# Recognition of a helical face of SarZ by a minibinder

The site on SarZ, a bacterial helix-turn-helix transcriptional regulator, posed a problem of mixed chemistry. Along one helix and the loop that followed it, a valine and two leucines lay among acidic, basic and amide side chains. A partner had to cover the nonpolar groups while compensating any polar groups that it deprived of water.

Target sequence: MNSKKDKFEQLQRFYALWKEGNAMYEDWAKKHGLSSNGVLVLYSLYEAKDNCTQKSISQNWSIPKQTINTILKDFSSNNYIELSTDETDKRNKLIKLTREGKIYAGEIIEALHKRELFAINHMGVDNVTRMNNDTELFINLFRNGYSTENE

Starting minibinder sequence: SDEEDRAELYRAKQGFKQAKADLKDVLENSPGDSAKIERAVAGYKQANEATIDAASKIRKKEEEREQ

Computed backbone of the complex, before any changes:
């Protein structure tokens, strides 16, 4: 029996788990002297093979450019990044990890992945795949199932 | 055989890709048709399980070889 009460209880659980997940990543970031956005910027730099731009980070993670600028200034002051500005495209800063920055980012990002993979390994990849595909299904139903004809 | 298993996985992944496209299509073109939406969701779930099963079969054989 699918009562309205049961659906509402699962929706409330969904909200609570989402909040807990966000808090989990914030707590991890704080242990390393970073915000969650700082970790996302660092991850982007670590994975991007020196082709990372401020614009791509902002778009990929929906982080305001001002917030990214503050994080990049901190990384630059610690000699973790090099910034370059093309005179023909000053709006799109190119960002490269220094040698010290690669070591710093690698230690933090690899430790995070190790923690995440511990959870994935014990859940089992089949269960994680179901979780991810069910999440995608929810997103698709939310975004595309709402008819403008019924408004 | 390993080759048959890989082919099965490939076909399951293609089927899942199609199920995702079908669901999107139904939601965009028939948003008030609950029966079509339910069938598309069922197809999505069925293709998801087929993909998981095909991948699991390969993984289990790899784990057996490592013992």

The 67-residue binder presented two helices to target residues Val125 through Ser147. Every structure and outcome described here came from computational prediction, and no binding was measured. Each variant was made from the best design so far.

1. The Arg59Gln variant was predicted to bind more loosely than the starting design. Arg59, in the binder's second helix, had rested against target Val125 and formed a salt bridge with target Asp126. Shorter, neutral glutamine could not supply that charge pairing, a plausible cause of the loss, although the variant could not be placed reliably on the target.

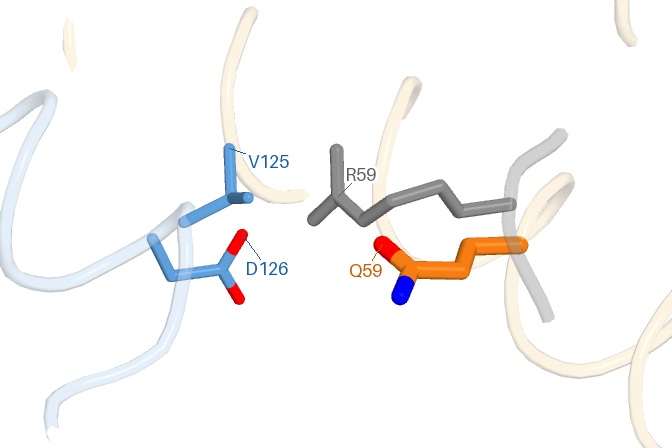
Arg59Gln beside target Val125 and Asp126, with the old side chain gray, the new one orange and target residues blue. In every panel, a dashed line is a polar contact in that particular model; only those that persist from model to model count as bonds in the text.

2. When Asn48Ala was evaluated, the result was a tighter predicted binder, and the replacement was kept. Binder Asn48, in the second helix, had touched and hydrogen-bonded to target Asn133, whereas alanine retained only the packing. The hydrogen bond may not have repaid the cost of accommodating and desolvating an amide.

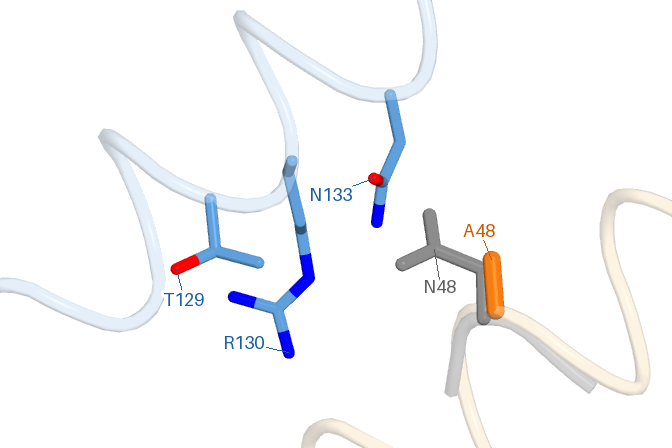
Asn48Ala with target Thr129, Arg130 and Asn133.

3. With Tyr44Pro, predicted binding ranked far below that of the best design so far. The second-helix tyrosine had hydrogen-bonded to the target's Asn133 backbone and to Glu136 while lying against Leu137. No dependable complex emerged. Proline lacked both the aromatic ring and the hydroxyl, and probably disturbed the helix as well.

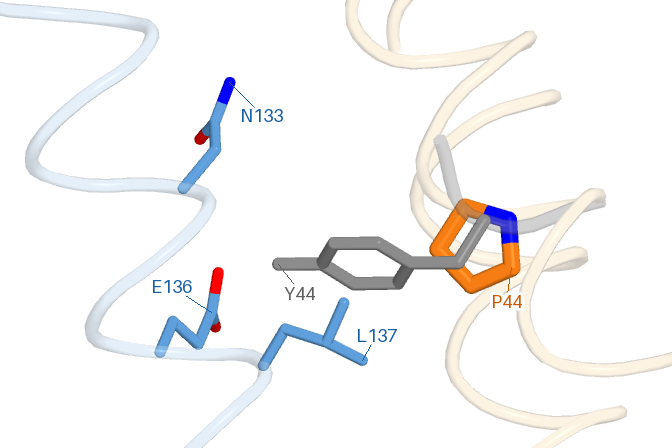
Tyr44Pro with target Asn133, Glu136 and Leu137.

4. The Phe16Leu variant was expected to bind more loosely than the best design so far. Phe16, in the binder's first helix, had leaned on target Asn133, but leucine made no persistent contact, perhaps because it lacked the ring's reach and flat face.

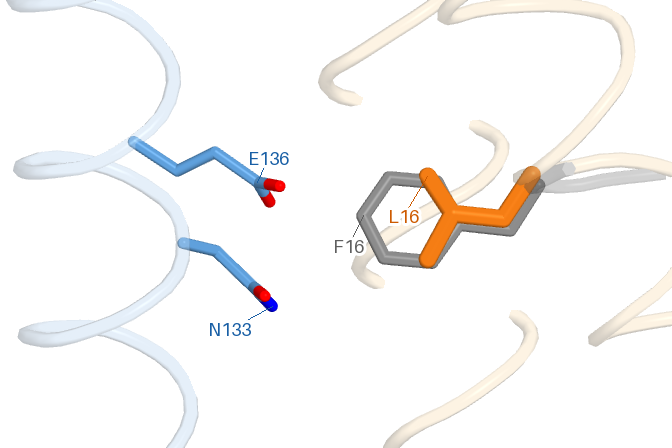
Phe16Leu with target Asn133 and Glu136.

5. Evaluation of Phe16Gln/Ile52Lys gave a weaker predicted binder. Binder Phe16 had met target Asn133, while Ile52, in the second helix, had fitted against target Asp126, Thr129 and Arg130. Both nonpolar side chains became polar, and the binding geometry became uncertain. Lost packing was a reasonable explanation, but neither replacement could be singled out.

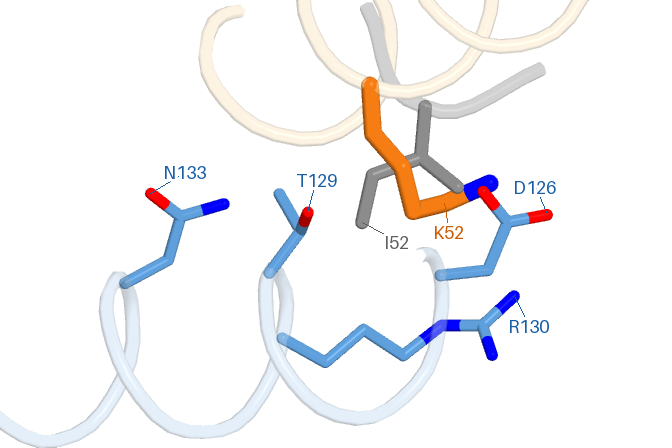
Ile52Lys with target Asp126, Thr129, Arg130 and Asn133.

6. With Arg59Gln, now in a binder carrying Ala48, predicted affinity ranked below that of the best design so far. Arginine's contacts with target Val125 and Asp126 again gave way to an uncertain placement, suggesting that the gain at binder position 48 had not made the salt bridge dispensable.

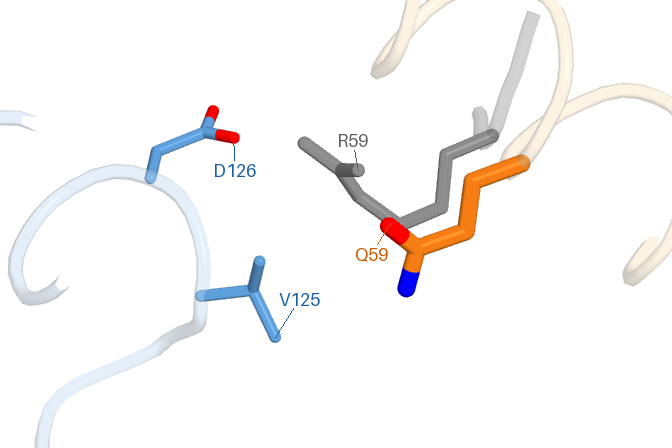
Arg59Gln with target Val125 and Asp126.

7. The Glu28Asp/Arg59Leu variant was computed to bind far more loosely. Binder Glu28, in the first helix, had only grazed target Asn144, whereas Arg59 had engaged target Val125 and Asp126. Leucine offered hydrocarbon but no charge for the aspartate. Without a reliable complex or a separate test of either replacement, their shares remained unknown.

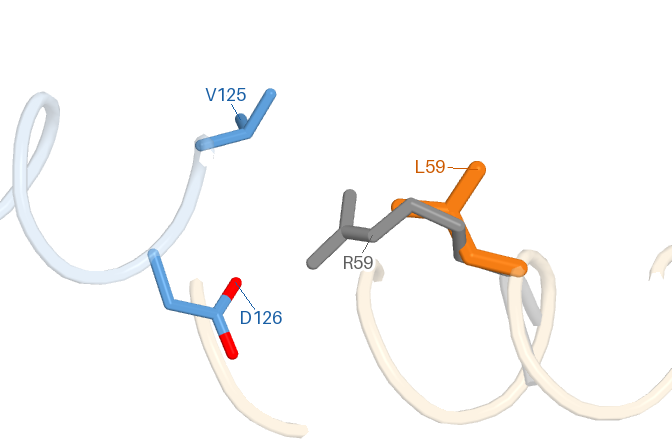
Arg59Leu with target Val125 and Asp126.

8. Testing Arg59Val produced a looser predicted binder than the best design so far. No trustworthy arrangement replaced arginine's contacts with target Val125 and Asp126. Valine, like glutamine and leucine, could not form the salt bridge, and its branching near the backbone may also have suited the helix poorly.

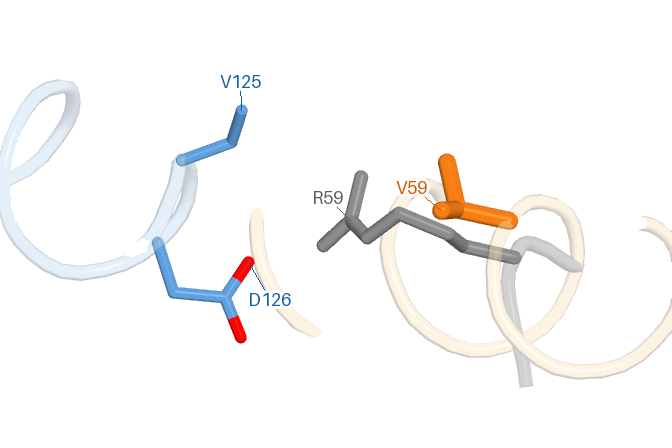
Arg59Val with target Val125 and Asp126.

9. With Ala48Trp, the binder ranked far lower in modelled affinity. Alanine had sat against target Asn133, while the tryptophan variant found no convincing position on the target. Together with alanine's advantage over asparagine, this suggested that there was room only for a small side chain.

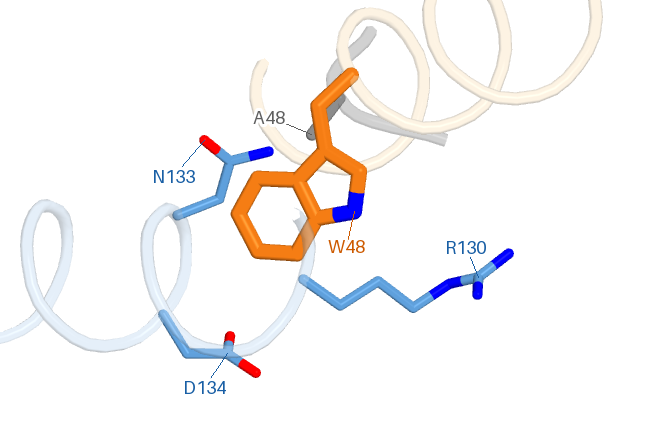
Ala48Trp with target Arg130, Asn133 and Asp134.

10. The Leu23Phe variant was predicted to bind more tightly and became the best design so far. The first-helix leucine had scarcely reached target Leu137, but phenylalanine packed against Leu137, Asn140 and Leu141, probably covering this nonpolar patch more fully. Binder Leu27 also gained contact with target Asn140, while binder Ala48 lost its contact with target Asn133.

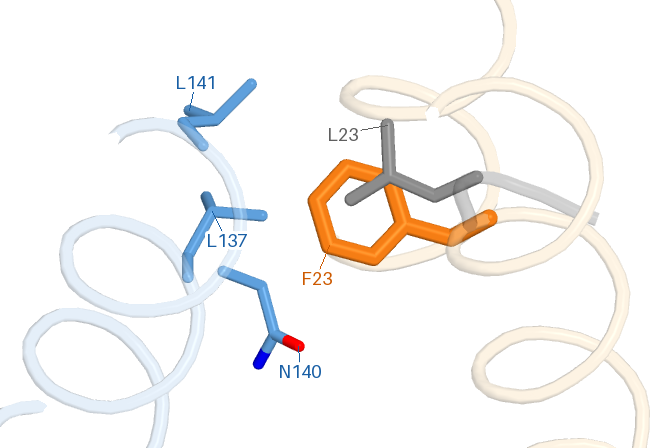
Leu23Phe with target Leu137, Asn140 and Leu141.

11. When Tyr44Thr/Lys45Asn was evaluated, the binder was predicted to be far weaker. Both original second-helix residues had lain against target Leu137, and the tyrosine had hydrogen-bonded to the target's Asn133 backbone and Glu136. The shorter replacements presumably could not span those distances, but the complex was too uncertain to show this, and their effects were not separated.

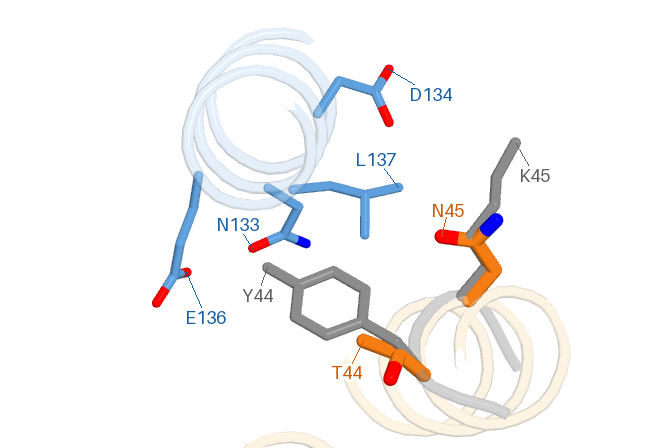
Tyr44Thr/Lys45Asn with target Asn133, Asp134, Glu136 and Leu137.

12. With Ile52Leu/Arg59Glu, computed binding fell far below that of the best design so far. Leucine preserved isoleucine's contacts with target Asp126, Thr129 and Arg130, whereas glutamate lost arginine's hold on Val125 and Asp126. Repulsion between the glutamate and target Asp126 was plausible, although this pair alone could not establish it.

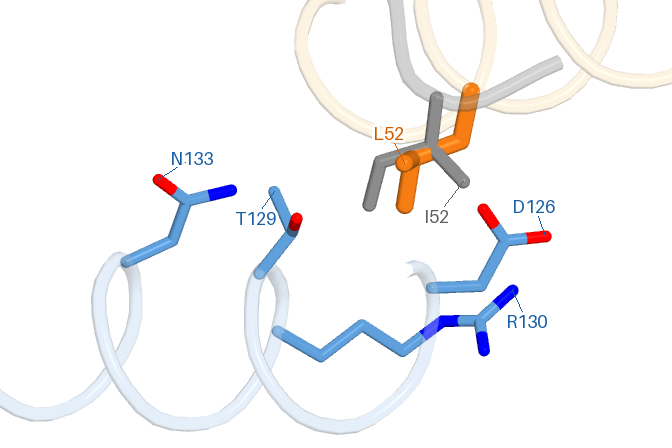
Ile52Leu with target Asp126, Thr129, Arg130 and Asn133.

13. The Phe23Leu/Lys24Arg variant was expected to bind more loosely. The ring's packing against target Leu137, Asn140 and Leu141 shrank to a glancing contact with Leu137. Neighbouring binder Lys24 had brushed target Asn140, and arginine found no lasting partner. Binder Leu27 and Tyr44 also lost packing against target Asn140 and Asn133, respectively. The result agreed with phenylalanine's earlier benefit but left arginine's effect unresolved.

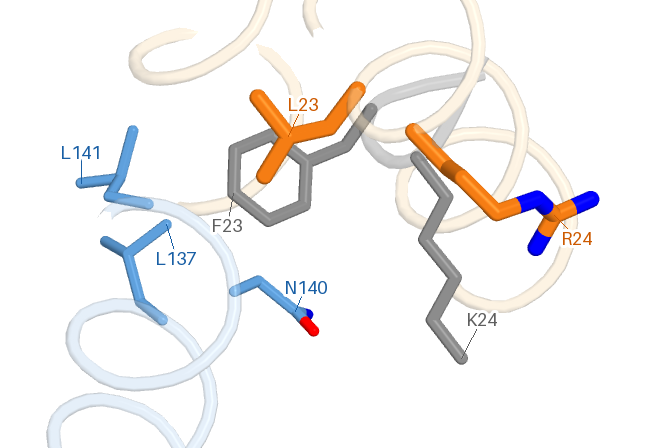
Phe23Leu/Lys24Arg with target Leu137, Asn140 and Leu141.

14. Evaluated alone, Ile52Leu yielded a weaker predicted binder. Both isomers touched target Asp126, Thr129 and Arg130, so the contacts did not explain the difference. The loss was smaller than with Ile52Leu/Arg59Glu, implying that the charge reversal had added its own penalty.

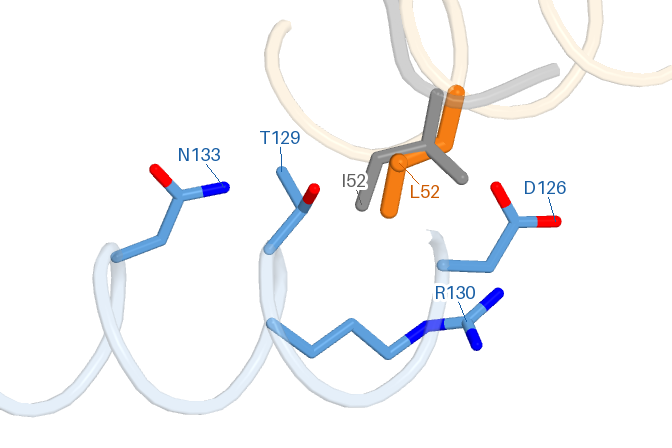
Ile52Leu with target Asp126, Thr129, Arg130 and Asn133.

15. With Leu27Gln/Gly32Ala, the binder ranked lower in predicted affinity. The first-helix leucine had covered target Asn140, Leu141, Asn144 and Gly145. Glutamine hydrogen-bonded to the Asn140 backbone but packed only against Asn144. In the binder's loop, alanine lost the backbone-to-backbone hydrogen bond that Gly32 had made with target Gly145. Either loss could have outweighed the new bond.

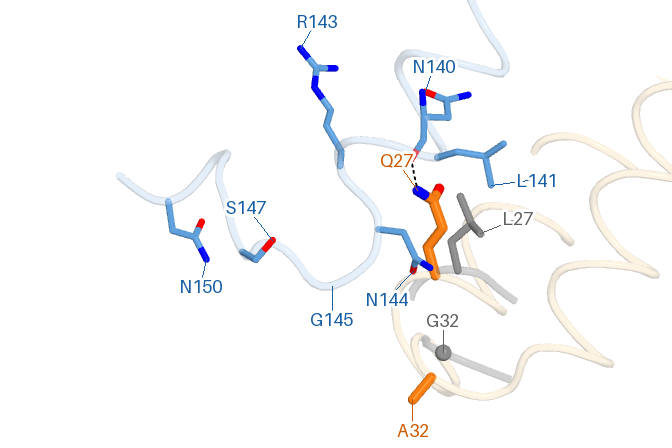
Leu27Gln/Gly32Ala with target residues including Asn140, Leu141, Asn144 and Gly145.

16. The Lys20Arg variant was modelled as binding more tightly and was carried forward. Both side chains formed a salt bridge from the first helix to target Glu136. Binder Tyr44 gained packing against that glutamate, while binder Phe16 lost contact with target Asn133. Arginine's broad guanidinium group may have held the carboxylate in a more favorable position.

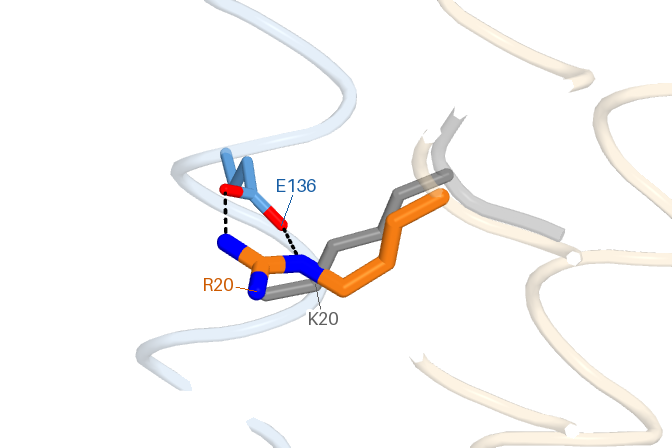
Lys20Arg with target Glu136.

17. Testing Glu49Gly gave a looser predicted binder than the best design so far. The second-helix glutamate had formed a salt bridge with target Arg130, and glycine made no stable contact. Both the missing charge and glycine's low helix propensity could have contributed.

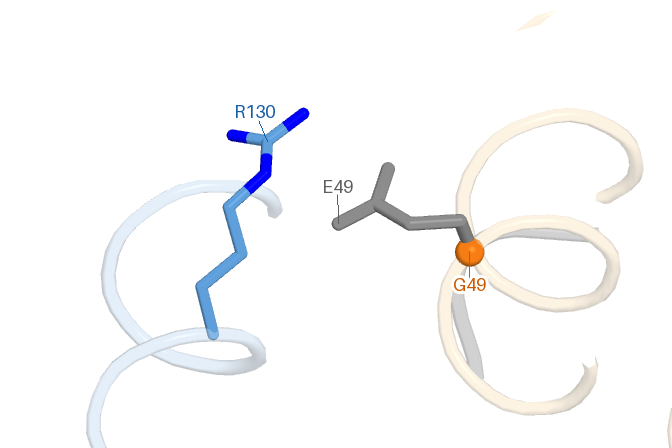
Glu49Gly with target Arg130.

18. With Glu28Gln/Thr51Phe, predicted binding ranked above that of the best design so far, and both replacements were kept. Neither binder position, in the first and second helix respectively, held a consistent target contact before or after. A salt bridge did appear between binder Lys24 and target Glu136. The benefit was therefore probably indirect and could not be assigned to either replacement.

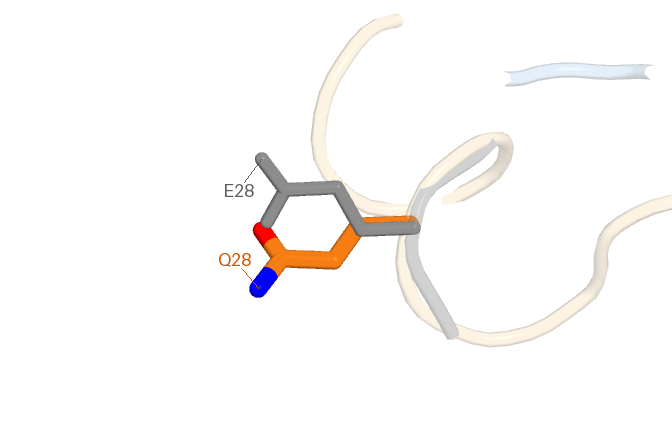
Glu28Gln, with no target residue near enough to be drawn.

The best design overall carried Lys20Arg/Leu23Phe/Glu28Gln/Asn48Ala/Thr51Phe. It ranked far above the starting design in predicted binding, and its interface was modelled with confidence.

Final sequence: SDEEDRAELYRAKQGFKQARADFKDVLQNSPGDSAKIERAVAGYKQAAEAFIDAASKIRKKEEEREQ

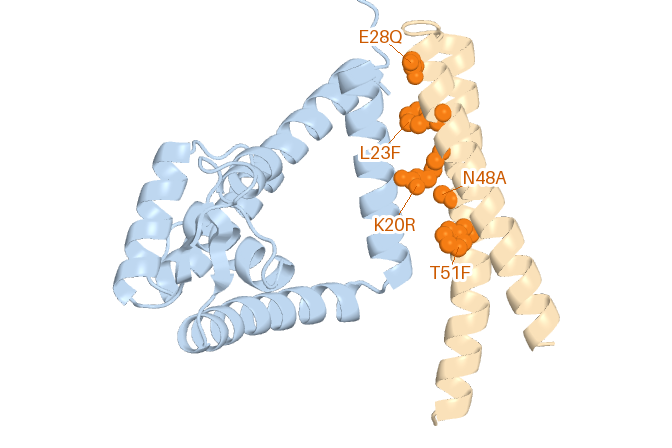
The final complex, with the target pale blue, the binder pale orange and side chains that differ from the start as orange spheres.

The predictions favored a binder with a closely packed center and complementary charges around it. Binder Phe23 covered target Leu137, Asn140 and Leu141 better than leucine did, while binder Tyr44 combined packing with hydrogen bonds to the target's Asn133 backbone and Glu136. Binder Leu27 and Gly32 extended the interface to the target's loop, although they were tested only together. Isoleucine was preferred to leucine at binder position 52, and a small alanine suited position 48. Among the binder's charges, Arg59 matched target Asp126, Glu49 matched target Arg130, and Arg20, joined by Lys24, matched target Glu136. Binder Gln28 and Phe51 were favored as a pair, without steady contacts of their own.

The predictions argued against neutral or acidic residues at binder position 59, bulk at 48, leucine at 16, and the helix-disrupting proline at 44 or glycine at 49. They also suggested that, even on this largely polar surface, a well-fitting nonpolar side chain could be worth more than an extra hydrogen bond.